The target, an archaeal dihydropteroate synthase or one domain of it: MHRIFSRRRLSIIAIINLDPHSFYRPSIKKTLTQIIEAVKLYLNDGADIIDIGAVSTAPSKIYGDRPDVSEREELKKVESALKVVFDYFPNVIISVDTQRAQVAEKALSMGAQIINDVSGFKRDAKIAKVVAEFDAHCILMACRRSPGDCCTIDEVMKALTESTRIAVEAGVSEDKIAIDPGIGFGKDPRCDLHILRHLNALKVFRKPICISPSRKFFVGHVLGGVPPEKRLYGSLAAVAIAVYNGATIVRTHDVKETLEAAKIAHAIGNLKW

The starting design, a minibinder of 68 residues: SDEELRRRLERLKRRAERRGNPSLALLYAILLEFIDGGNSPFVKRFLRALADDDDDDDDDDDDDDDDR

Predicted structure:
């Protein structure tokens, strides 16, 4: 059985947002035609995985409060998207960004292979068992009390150890766990910079490291308060630093550009390509 | 037992500190806290996955009966 994630091979995850309240409007796909066109473009640009999320995790402190998305609404959006994506792209690797066990179960039953949970399995304890039952992969993001609330690499390590415990005790295979330190979730930008600076500390977990700096608030803040549309080059710099420090899974809105930046950083770090 | 597991983690933590690996030492410190929370089966499994051969025998040099 081949692993989707590697500690040595790069994986690019392309983001598709089904929630109209996501912070980066060009990533929002409102129609099934838009979803198909986006997946086709991202695969052509070199994405290895398509990540589909129906509930925005954008920080309310920065982007304002949003209407709650019910479980039923999330289920319907995810189900509709997956049906058309697998009809058009039967071999695509799909990750679903959800914190709800019922949504994860539906997605995995339809052929999704990865659950991306920004709560690190802490919001809904049943999700870990669902992932284990399907022998699926997961990306577990650092979460103490809320997603991405860690301010130091030490806090990240403690949060990820707890999420790994939840996963392993539920029966998730250790070789199917990737970890994510959780940057850009509305905390002080200096915390995000600290985590990126010390990212290589997470290598002690011997698990693939996922990072998602793409167009996030800390990038705009460092550049003088620029909006998400002007954060591309800063995001690519953050990607390069993260990959040099051991990230091999990069989640992005900008597949082609991110792949190029990640490839250069990977080549510098490994002296091969 | 939990006492043996704790002693092993403390040795591994000291070894990581001596070798200049503070991140690994911190991970061992976190795992020690997990024993206190009743998570010893997880800790044993996680520790074995990390480094089966990283047992810190240096702390036992004077107690080693196999001097031959």
């Amino acid at each position: 059985m081949h692993r989707i994630f590697s500690r040595r091979r790069l994986s690019i995850i392309a983001i598709i947002n089904l929630d109209p309240h996501s912070f980066y409007r060009p990533s929002i796909k409102k129609t099934l035609t838009q979803i198909i066109e986006a997946v086709k473009l991202y695969l052509n640009d070199g994405a290895d995985i398509i990540d589909i999320g129906a509930v925005s995790t954008a920080p309310s402190k920065i982007y304002g409060d949003r209407p709650d998305v019910s479980e039923r609404e999330e289920l319907k959006k995810v189900e509709s998207a997956l049906k058309v994506v697998f009809d058009y792209f039967p071999n695509v690797i799909i990750s679903v960004d959800t914190q709800r066990a019922q949504v994860a179960e539906k997605a995995l039953s339809m052929g999704a292979q990865i659950i991306n949970d920004v709560s690190g399995f802490k919001r809904d304890a049943k999700i870990a068992k669902v992932v284990a039952e399907f022998d699926a992969h997961c990306i577990l993001m650092a979460c103490r009390r809320s997603p991405g609330d860690c301010c130091t690499i030490d806090e990240v390590m403690k949060a990820l150890t707890e999420s790994t415990r939840i996963a392993v005790e539920a029966g998730v295979s250790e070789d199917k766990i990737a970890i994510d330190p959780g940057i850009g979730f509305g905390k002080d930008p200096r915390c995000d910079l600290h985590i990126l600076r010390h990212l290589n500390a997470l290598k002690v977990f011997r698990k693939p490291i996922c990072i998602s700096p793409s167009r996030k608030f800390f990038v705009g803040h460092v550049l003088g308060g620029v909006p998400p549309e002007k954060r591309l080059y800063g995001s690519l710099a953050a990607v390069a630093i993260a990959v040099y420090n051991g990230a091999t899974i990069v989640r992005t809105h900008d597949v082609k550009e991110t792949l190029e930046a990640a490839k250069i950083a990977h080549a510098i770090g490994n002296l091969k390509w | 037992s939990d006492e043996e597991l704790r002693r092993r983690l403390e040795r591994l933590k000291r070894r990581a500190e001596r070798r200049g690996n503070p991140s690994l030492a911190l991970l061992y410190a976190i795992l020690l806290e997990f024993i206190d929370g009743g998570n010893s089966p997880f800790v044993k499994r996680f520790l074995r996955a990390l480094a089966d051969d990283d047992d810190d025998d240096d702390d036992d040099d004077d107690d080693d009966d196999d001097d031959r």

The site was a mostly helical surface where the target's nonpolar M157, V168, A201, V204 and F205 lay alongside T161, T164 and the charged D154, K158, E162, R165 and R206. The binder met it with S23, L24, L26, L27, I30, E33 and F34 from helix 2, and N39, F42, R45, F46 and L50 from helix 3.

All structures and effects on binding described here came from computation, and none was measured. Each round placed mutations in the running best, which at first was the starting binder.

## Round 1: positions 30 and 46

With I to W at position 30 and F to K at position 46, predicted affinity fell sharply. The binder's I30 had rested against the target's M157, K158 and T161, and its F46 against the target's T164 and F205. The variant could not be placed reliably, so its contacts were unknown. Tryptophan may have been too bulky, or lysine may have brought a charge onto a nonpolar surface. Neither mutation was kept.

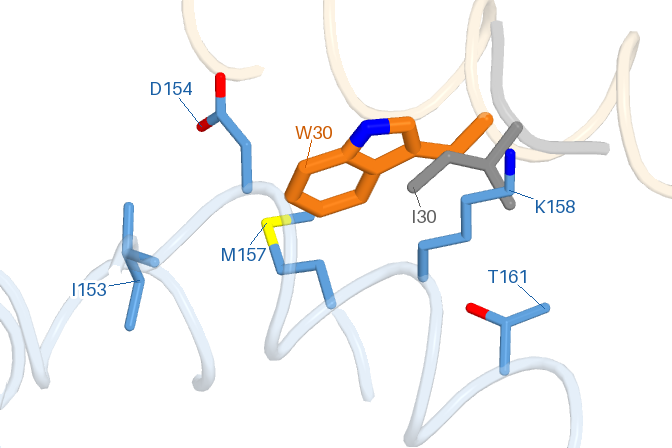
I to W at position 30, laid onto the earlier design's pose, with the old side chain gray, the new one orange and target residues including M157, K158 and T161 blue. Dashes in these pictures mark polar contacts in a single prediction; the text counts only contacts that most of the models share.

## Round 2: positions 23 and 26

S to A at position 23 came with L to T at position 26, and predicted affinity rose. Both positions kept their target partners, A201 for position 23 and D154 and M157 for position 26, while the binder's F42 lost touch with the target's V168. These contacts did not explain the gain. Alanine generally favors a helix more than serine does, but neither mutation was tested alone. The pair entered the running best.

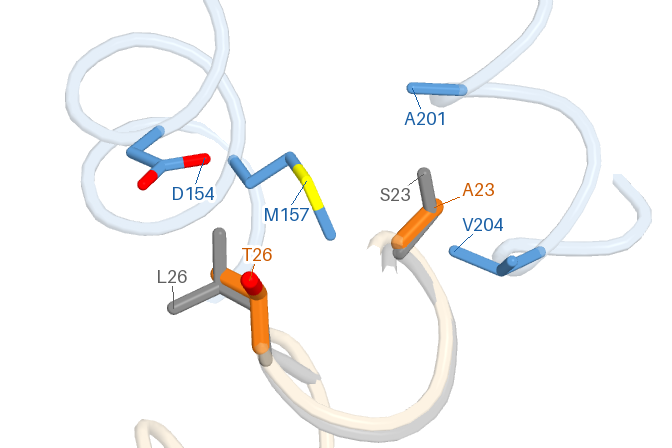
S to A at position 23 and L to T at position 26, with the target's D154, M157, A201 and V204.

## Round 3: position 49

Changing A to H at position 49 raised predicted affinity. Alanine had only grazed the target's E174. Histidine lay against the target's E174, R206 and K207 and hydrogen bonded to the backbone of its F205 and R206. The binder also shifted, bringing its F42, F46 and L50 against the target's V168, T164 and F205, respectively, and drawing its T26 away from the target's D154. The larger, polar ring probably helped by reaching backbone groups that a methyl could not engage. H49 was carried forward.

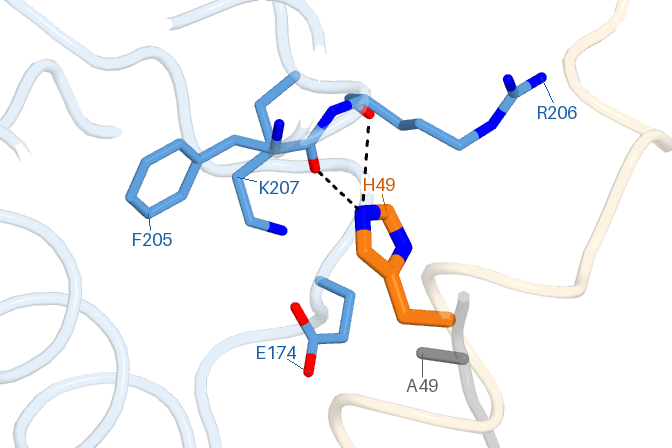
A to H at position 49, with the target's E174, F205, R206 and K207.

## Round 4: position 45

R to K at position 45 left predicted affinity about level. Arginine had touched the target's V168 and hydrogen bonded to its backbone. Lysine kept the touch and the positive charge but lost the bond, which suggested that this bond contributed little. The running best retained R45.

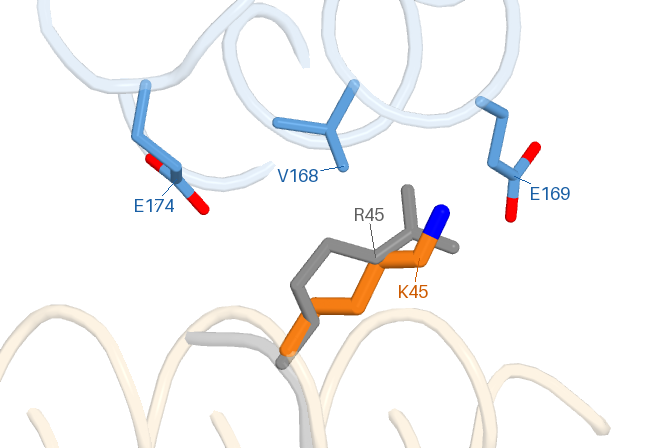
R to K at position 45, with the target's V168, E169 and E174.

## Round 5: position 39

After N to H at position 39, predicted affinity hardly moved. Histidine leaned on the target's R165, as asparagine had, and added a hydrogen bond to the target's E169. In the binder's acidic tail, D55 gained a salt bridge to the target's R8 as D58 lost contact with it. Polar bonds compete with water, which may explain why the new ones brought no clear benefit. The variant was set aside.

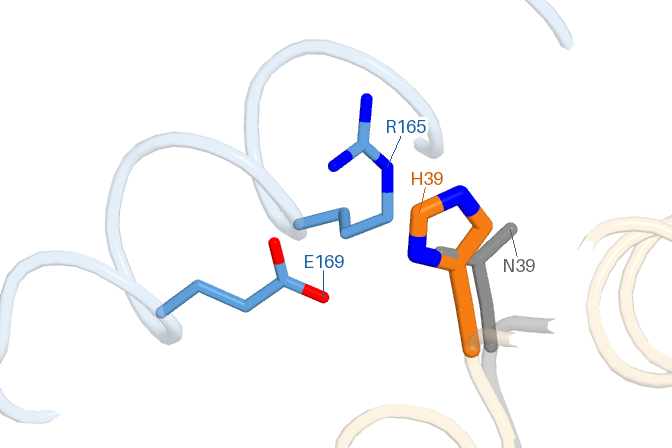
N to H at position 39, with the target's R165 and E169.

## Round 6: position 27

L to E at position 27 brought a steep fall in predicted affinity. Leucine had nestled against the target's V204 and F205, and with glutamate no dependable binding arrangement emerged. The likely cause was the cost of stripping water from a charged group beside nonpolar partners. This single mutation marked the binder's L27 as important, and leucine stayed.

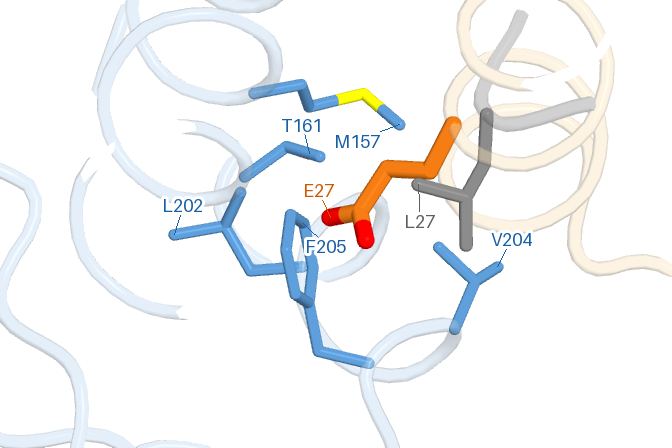
L to E at position 27, laid onto the earlier design's pose, with target residues including M157, V204 and F205.

## Round 7: position 60

D to A at position 60 made no real difference to predicted affinity. Neither side chain at this loop position held a steady contact with the target. The binder's nearby D58 lost its contact with the target's R8, apparently at little cost. The running best was unchanged.

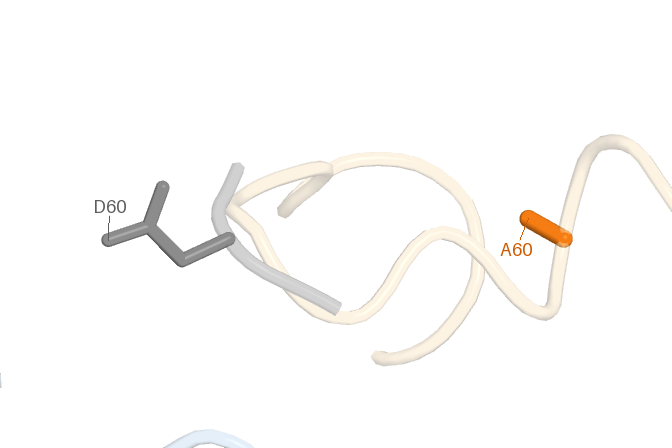
D to A at position 60, with the old binder laid onto the new pose and no target residue close enough to draw.

## Round 8: positions 23 and 27

When A to Q at position 23 was paired with L to P at position 27, predicted affinity fell far below that of the running best. The old residues had covered the target's A201, V204 and F205, and the variant gave no trustworthy pose for comparison. Proline lacks the backbone hydrogen that helical bonding requires, so it plausibly distorted helix 2 as well as removing leucine's packing. Glutamine may also have contributed. Both were discarded.

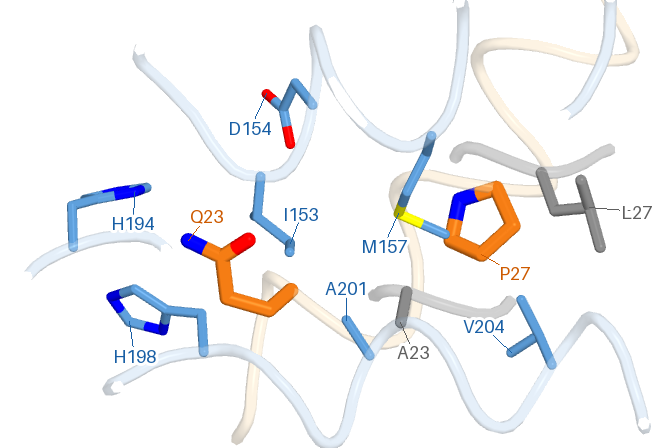
L to P at position 27 and A to Q at position 23, with target residues including M157, A201 and V204.

## Round 9: positions 34, 37 and 39

This round combined F to E at position 34, G to Q at position 37 and N to H at position 39, and predicted affinity rose. Phenylalanine had lain against the target's T161, E162 and R165. Glutamate kept the T161 and R165 contacts and formed a salt bridge with that arginine. Position 37 had no steady contact before or after, position 39 stayed against the target's R165, and the binder's D58 let go of the target's R8.

Since H39 alone had changed little in round 5, the new charge pair was an attractive explanation. Replacing glycine could also have steadied helix 2, however, so the credit could not be assigned. All three mutations joined the running best.

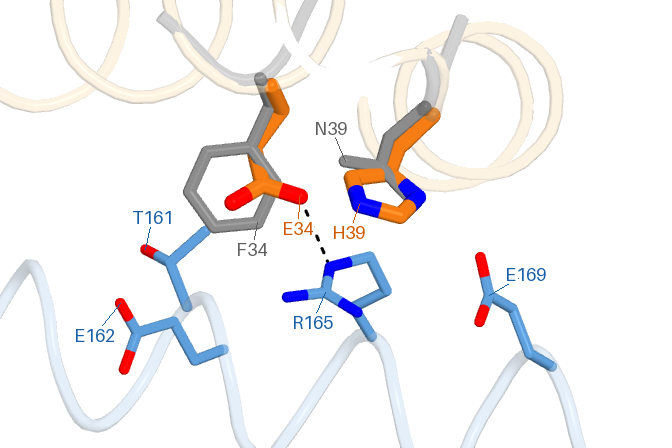
F to E at position 34 and N to H at position 39, with the target's T161, E162, R165 and E169.

## Round 10: positions 24 and 26

With L to R at position 24 and T to F at position 26, predicted affinity held about steady. Arginine gave up leucine's contact with the target's V204 and put a positive charge near the target's R206. Phenylalanine reached the target's D154 and K158 as well as M157, and the binder's D56 gained a salt bridge to the target's R8. Gains and losses may have cancelled, or all may have been small. Neither mutation was adopted.

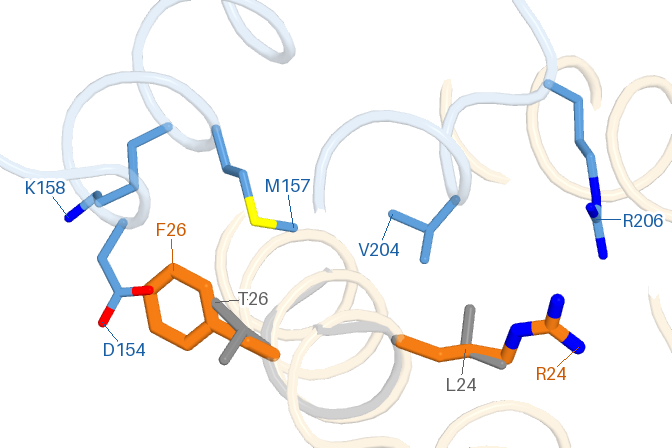
T to F at position 26 and L to R at position 24, with the target's D154, M157, K158, V204 and R206.

## Round 11: positions 27, 31 and 42

L to I at position 27, L to F at position 31 and F to Y at position 42 together caused a large fall in predicted affinity. Isoleucine kept the target's V204 and F205 and added M157, while position 31 still only brushed the target's T161. Tyrosine hydrogen bonded to the target's T164 but lost phenylalanine's contact with T161.

The binder also moved. Its F46 left the target's T164, its H49 lost the target's E174 and the bond to the F205 backbone, and its E34 approached the target's like-charged E162. New contacts, including a salt bridge from its R45 to the target's E174, evidently did not compensate. Seemingly conservative mutations had probably upset the wider fit, though none could be singled out. The running best stood.

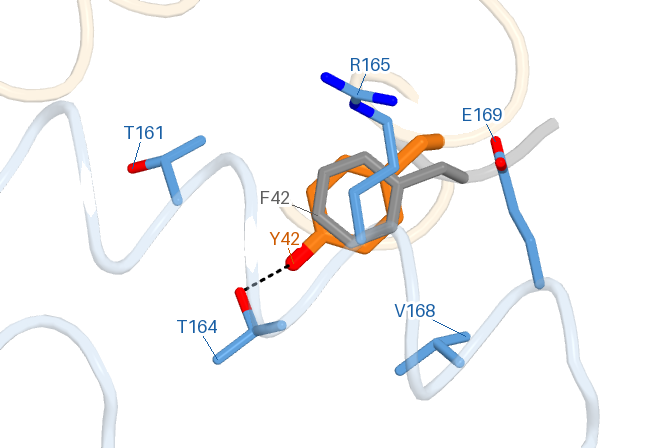
F to Y at position 42, with target residues including T161, T164, R165 and V168.

## Round 12: positions 26 and 36

T to F at position 26 with D to S at position 36 left predicted affinity much as it was. The ring added the target's D154 to the existing M157 contact, and position 36 had no lasting contact either way. With the binder's L24 intact this time, extra bulk at position 26 still showed no benefit, and the pair was dropped.

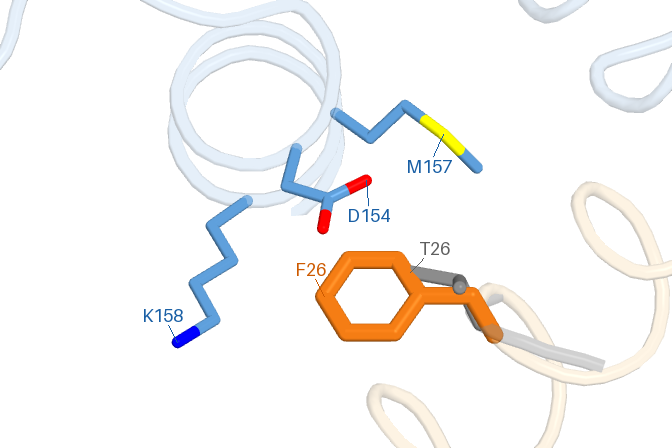
T to F at position 26, with the target's D154, M157 and K158.

## Round 13: positions 24 and 53

Following L to R at position 24 and D to N at position 53, predicted affinity was essentially unchanged. The pose shifted, and arginine again traded contact with the target's V204 for a place near the target's R206. In helix 3, asparagine replaced a salt bridge to the target's R7 with a backbone hydrogen bond and stayed against the target's R206. Both positions seemed tolerant, but the running best kept L24 and D53.

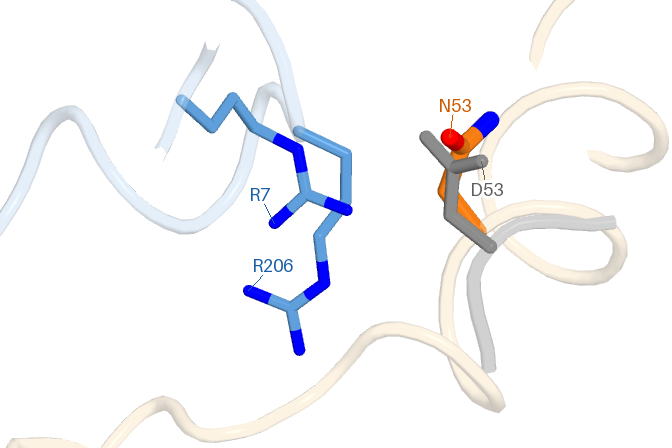
D to N at position 53, with the target's R7 and R206.

## Round 14: position 58

D to M at position 58 had little effect on predicted affinity. Neither residue settled against the target, so the added nonpolar surface apparently found no partner there. A salt bridge appeared between the binder's D57 and the target's R7 without evident benefit. The mutation was not kept.

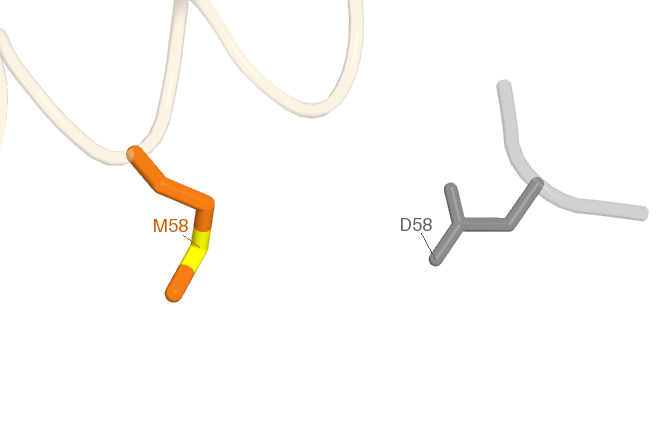
D to M at position 58, with the old binder laid onto the new pose and no target residue near enough to draw.

## Round 15: position 6

With R to V at position 6, predicted affinity stayed roughly the same. The pose shifted, but this helix 1 position made no steady target contact with either side chain. The running best was left alone.

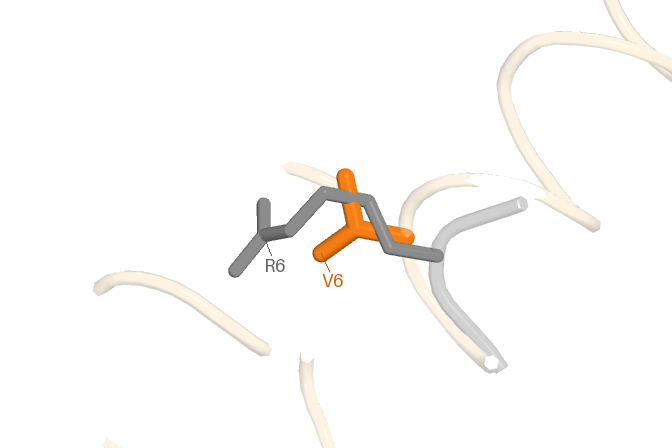
R to V at position 6, with no target residue close enough to show.

## Round 16: positions 54 and 57

D to A at position 54 and D to T at position 57 produced no clear change in predicted affinity. Neither loop aspartate had held on to the target. Alanine just grazed the target's R206 and threonine found no regular partner, suggesting that these tail charges were dispensable. The variant was not taken forward.

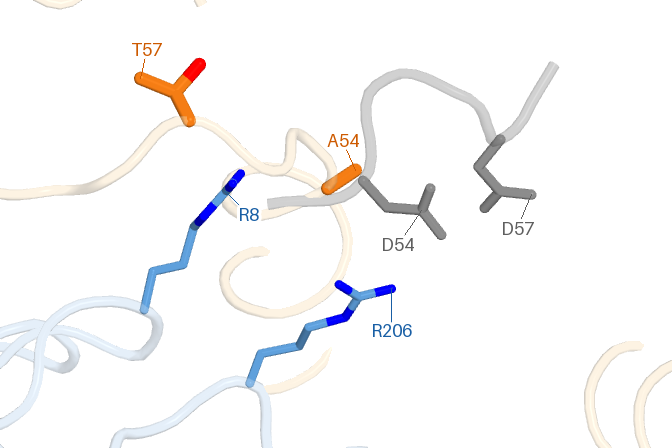
D to A at position 54 and D to T at position 57, with the target's R8 and R206.

## Round 17: positions 26 and 54

T to Y at position 26 came with D to E at position 54, and predicted affinity remained about level. Like phenylalanine, tyrosine reached the target's D154 in addition to M157. The longer glutamate only skimmed the target's R206. An aromatic ring at position 26 again seemed to fit without helping, and the running best remained in place.

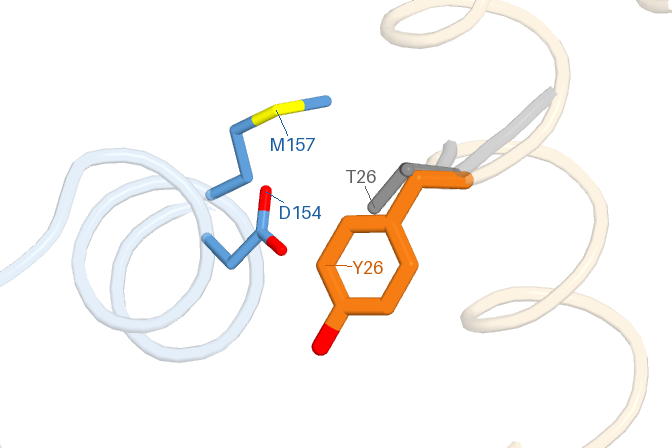
T to Y at position 26, with the target's D154 and M157.

## The design and its site

The best design overall came from round 9. It carried A23, T26, E34, Q37, H39 and H49, and its predicted affinity had risen far above the start, with a confidently modelled interface.

Its sequence: SDEELRRRLERLKRRAERRGNPALATLYAILLEEIDQGHSPFVKRFLRHLADDDDDDDDDDDDDDDDR

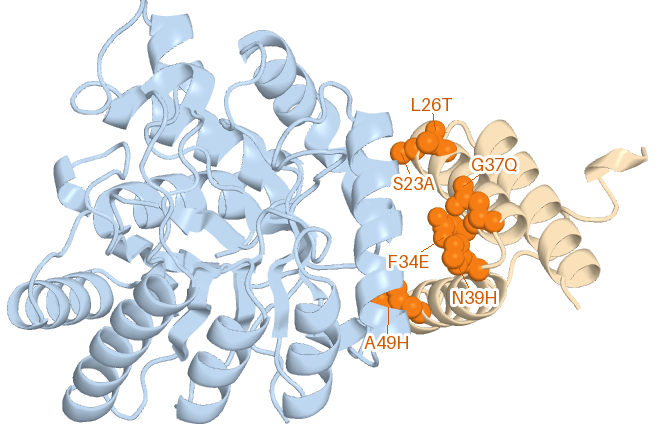
The final complex, with the target pale blue, the binder pale orange and side chains that differ from the start as orange spheres.

The predictions favored a nonpolar center presented by two helices. The binder's L27 lay on the target's V204 and F205, its I30 on the target's M157, K158 and T161, its F42 on the target helix from T161 to V168, and its F46 on the target's T164 and F205. The case for a nonpolar side chain was firmest at position 27, since the others were changed only in combination.

Around that center, the favored designs had a histidine at position 49 bonding to the backbone of the target's F205 and R206, and glutamates at positions 33 and 34 pairing with the target's K158 and R165. They also had a small alanine at position 23 against the target's A201. Of these, only the histidine's benefit was isolated. Binder positions 24, 26, 45 and 53 tolerated the alternatives tried, and mutations in helix 1 and the tail offered little.

The predictions argued against charge at position 27, and against combinations that put proline, lysine or larger rings in or beside the center. They favored keeping that center's fit intact while matching nearby target charges and backbone groups, because an added contact alone often left predicted affinity where it was.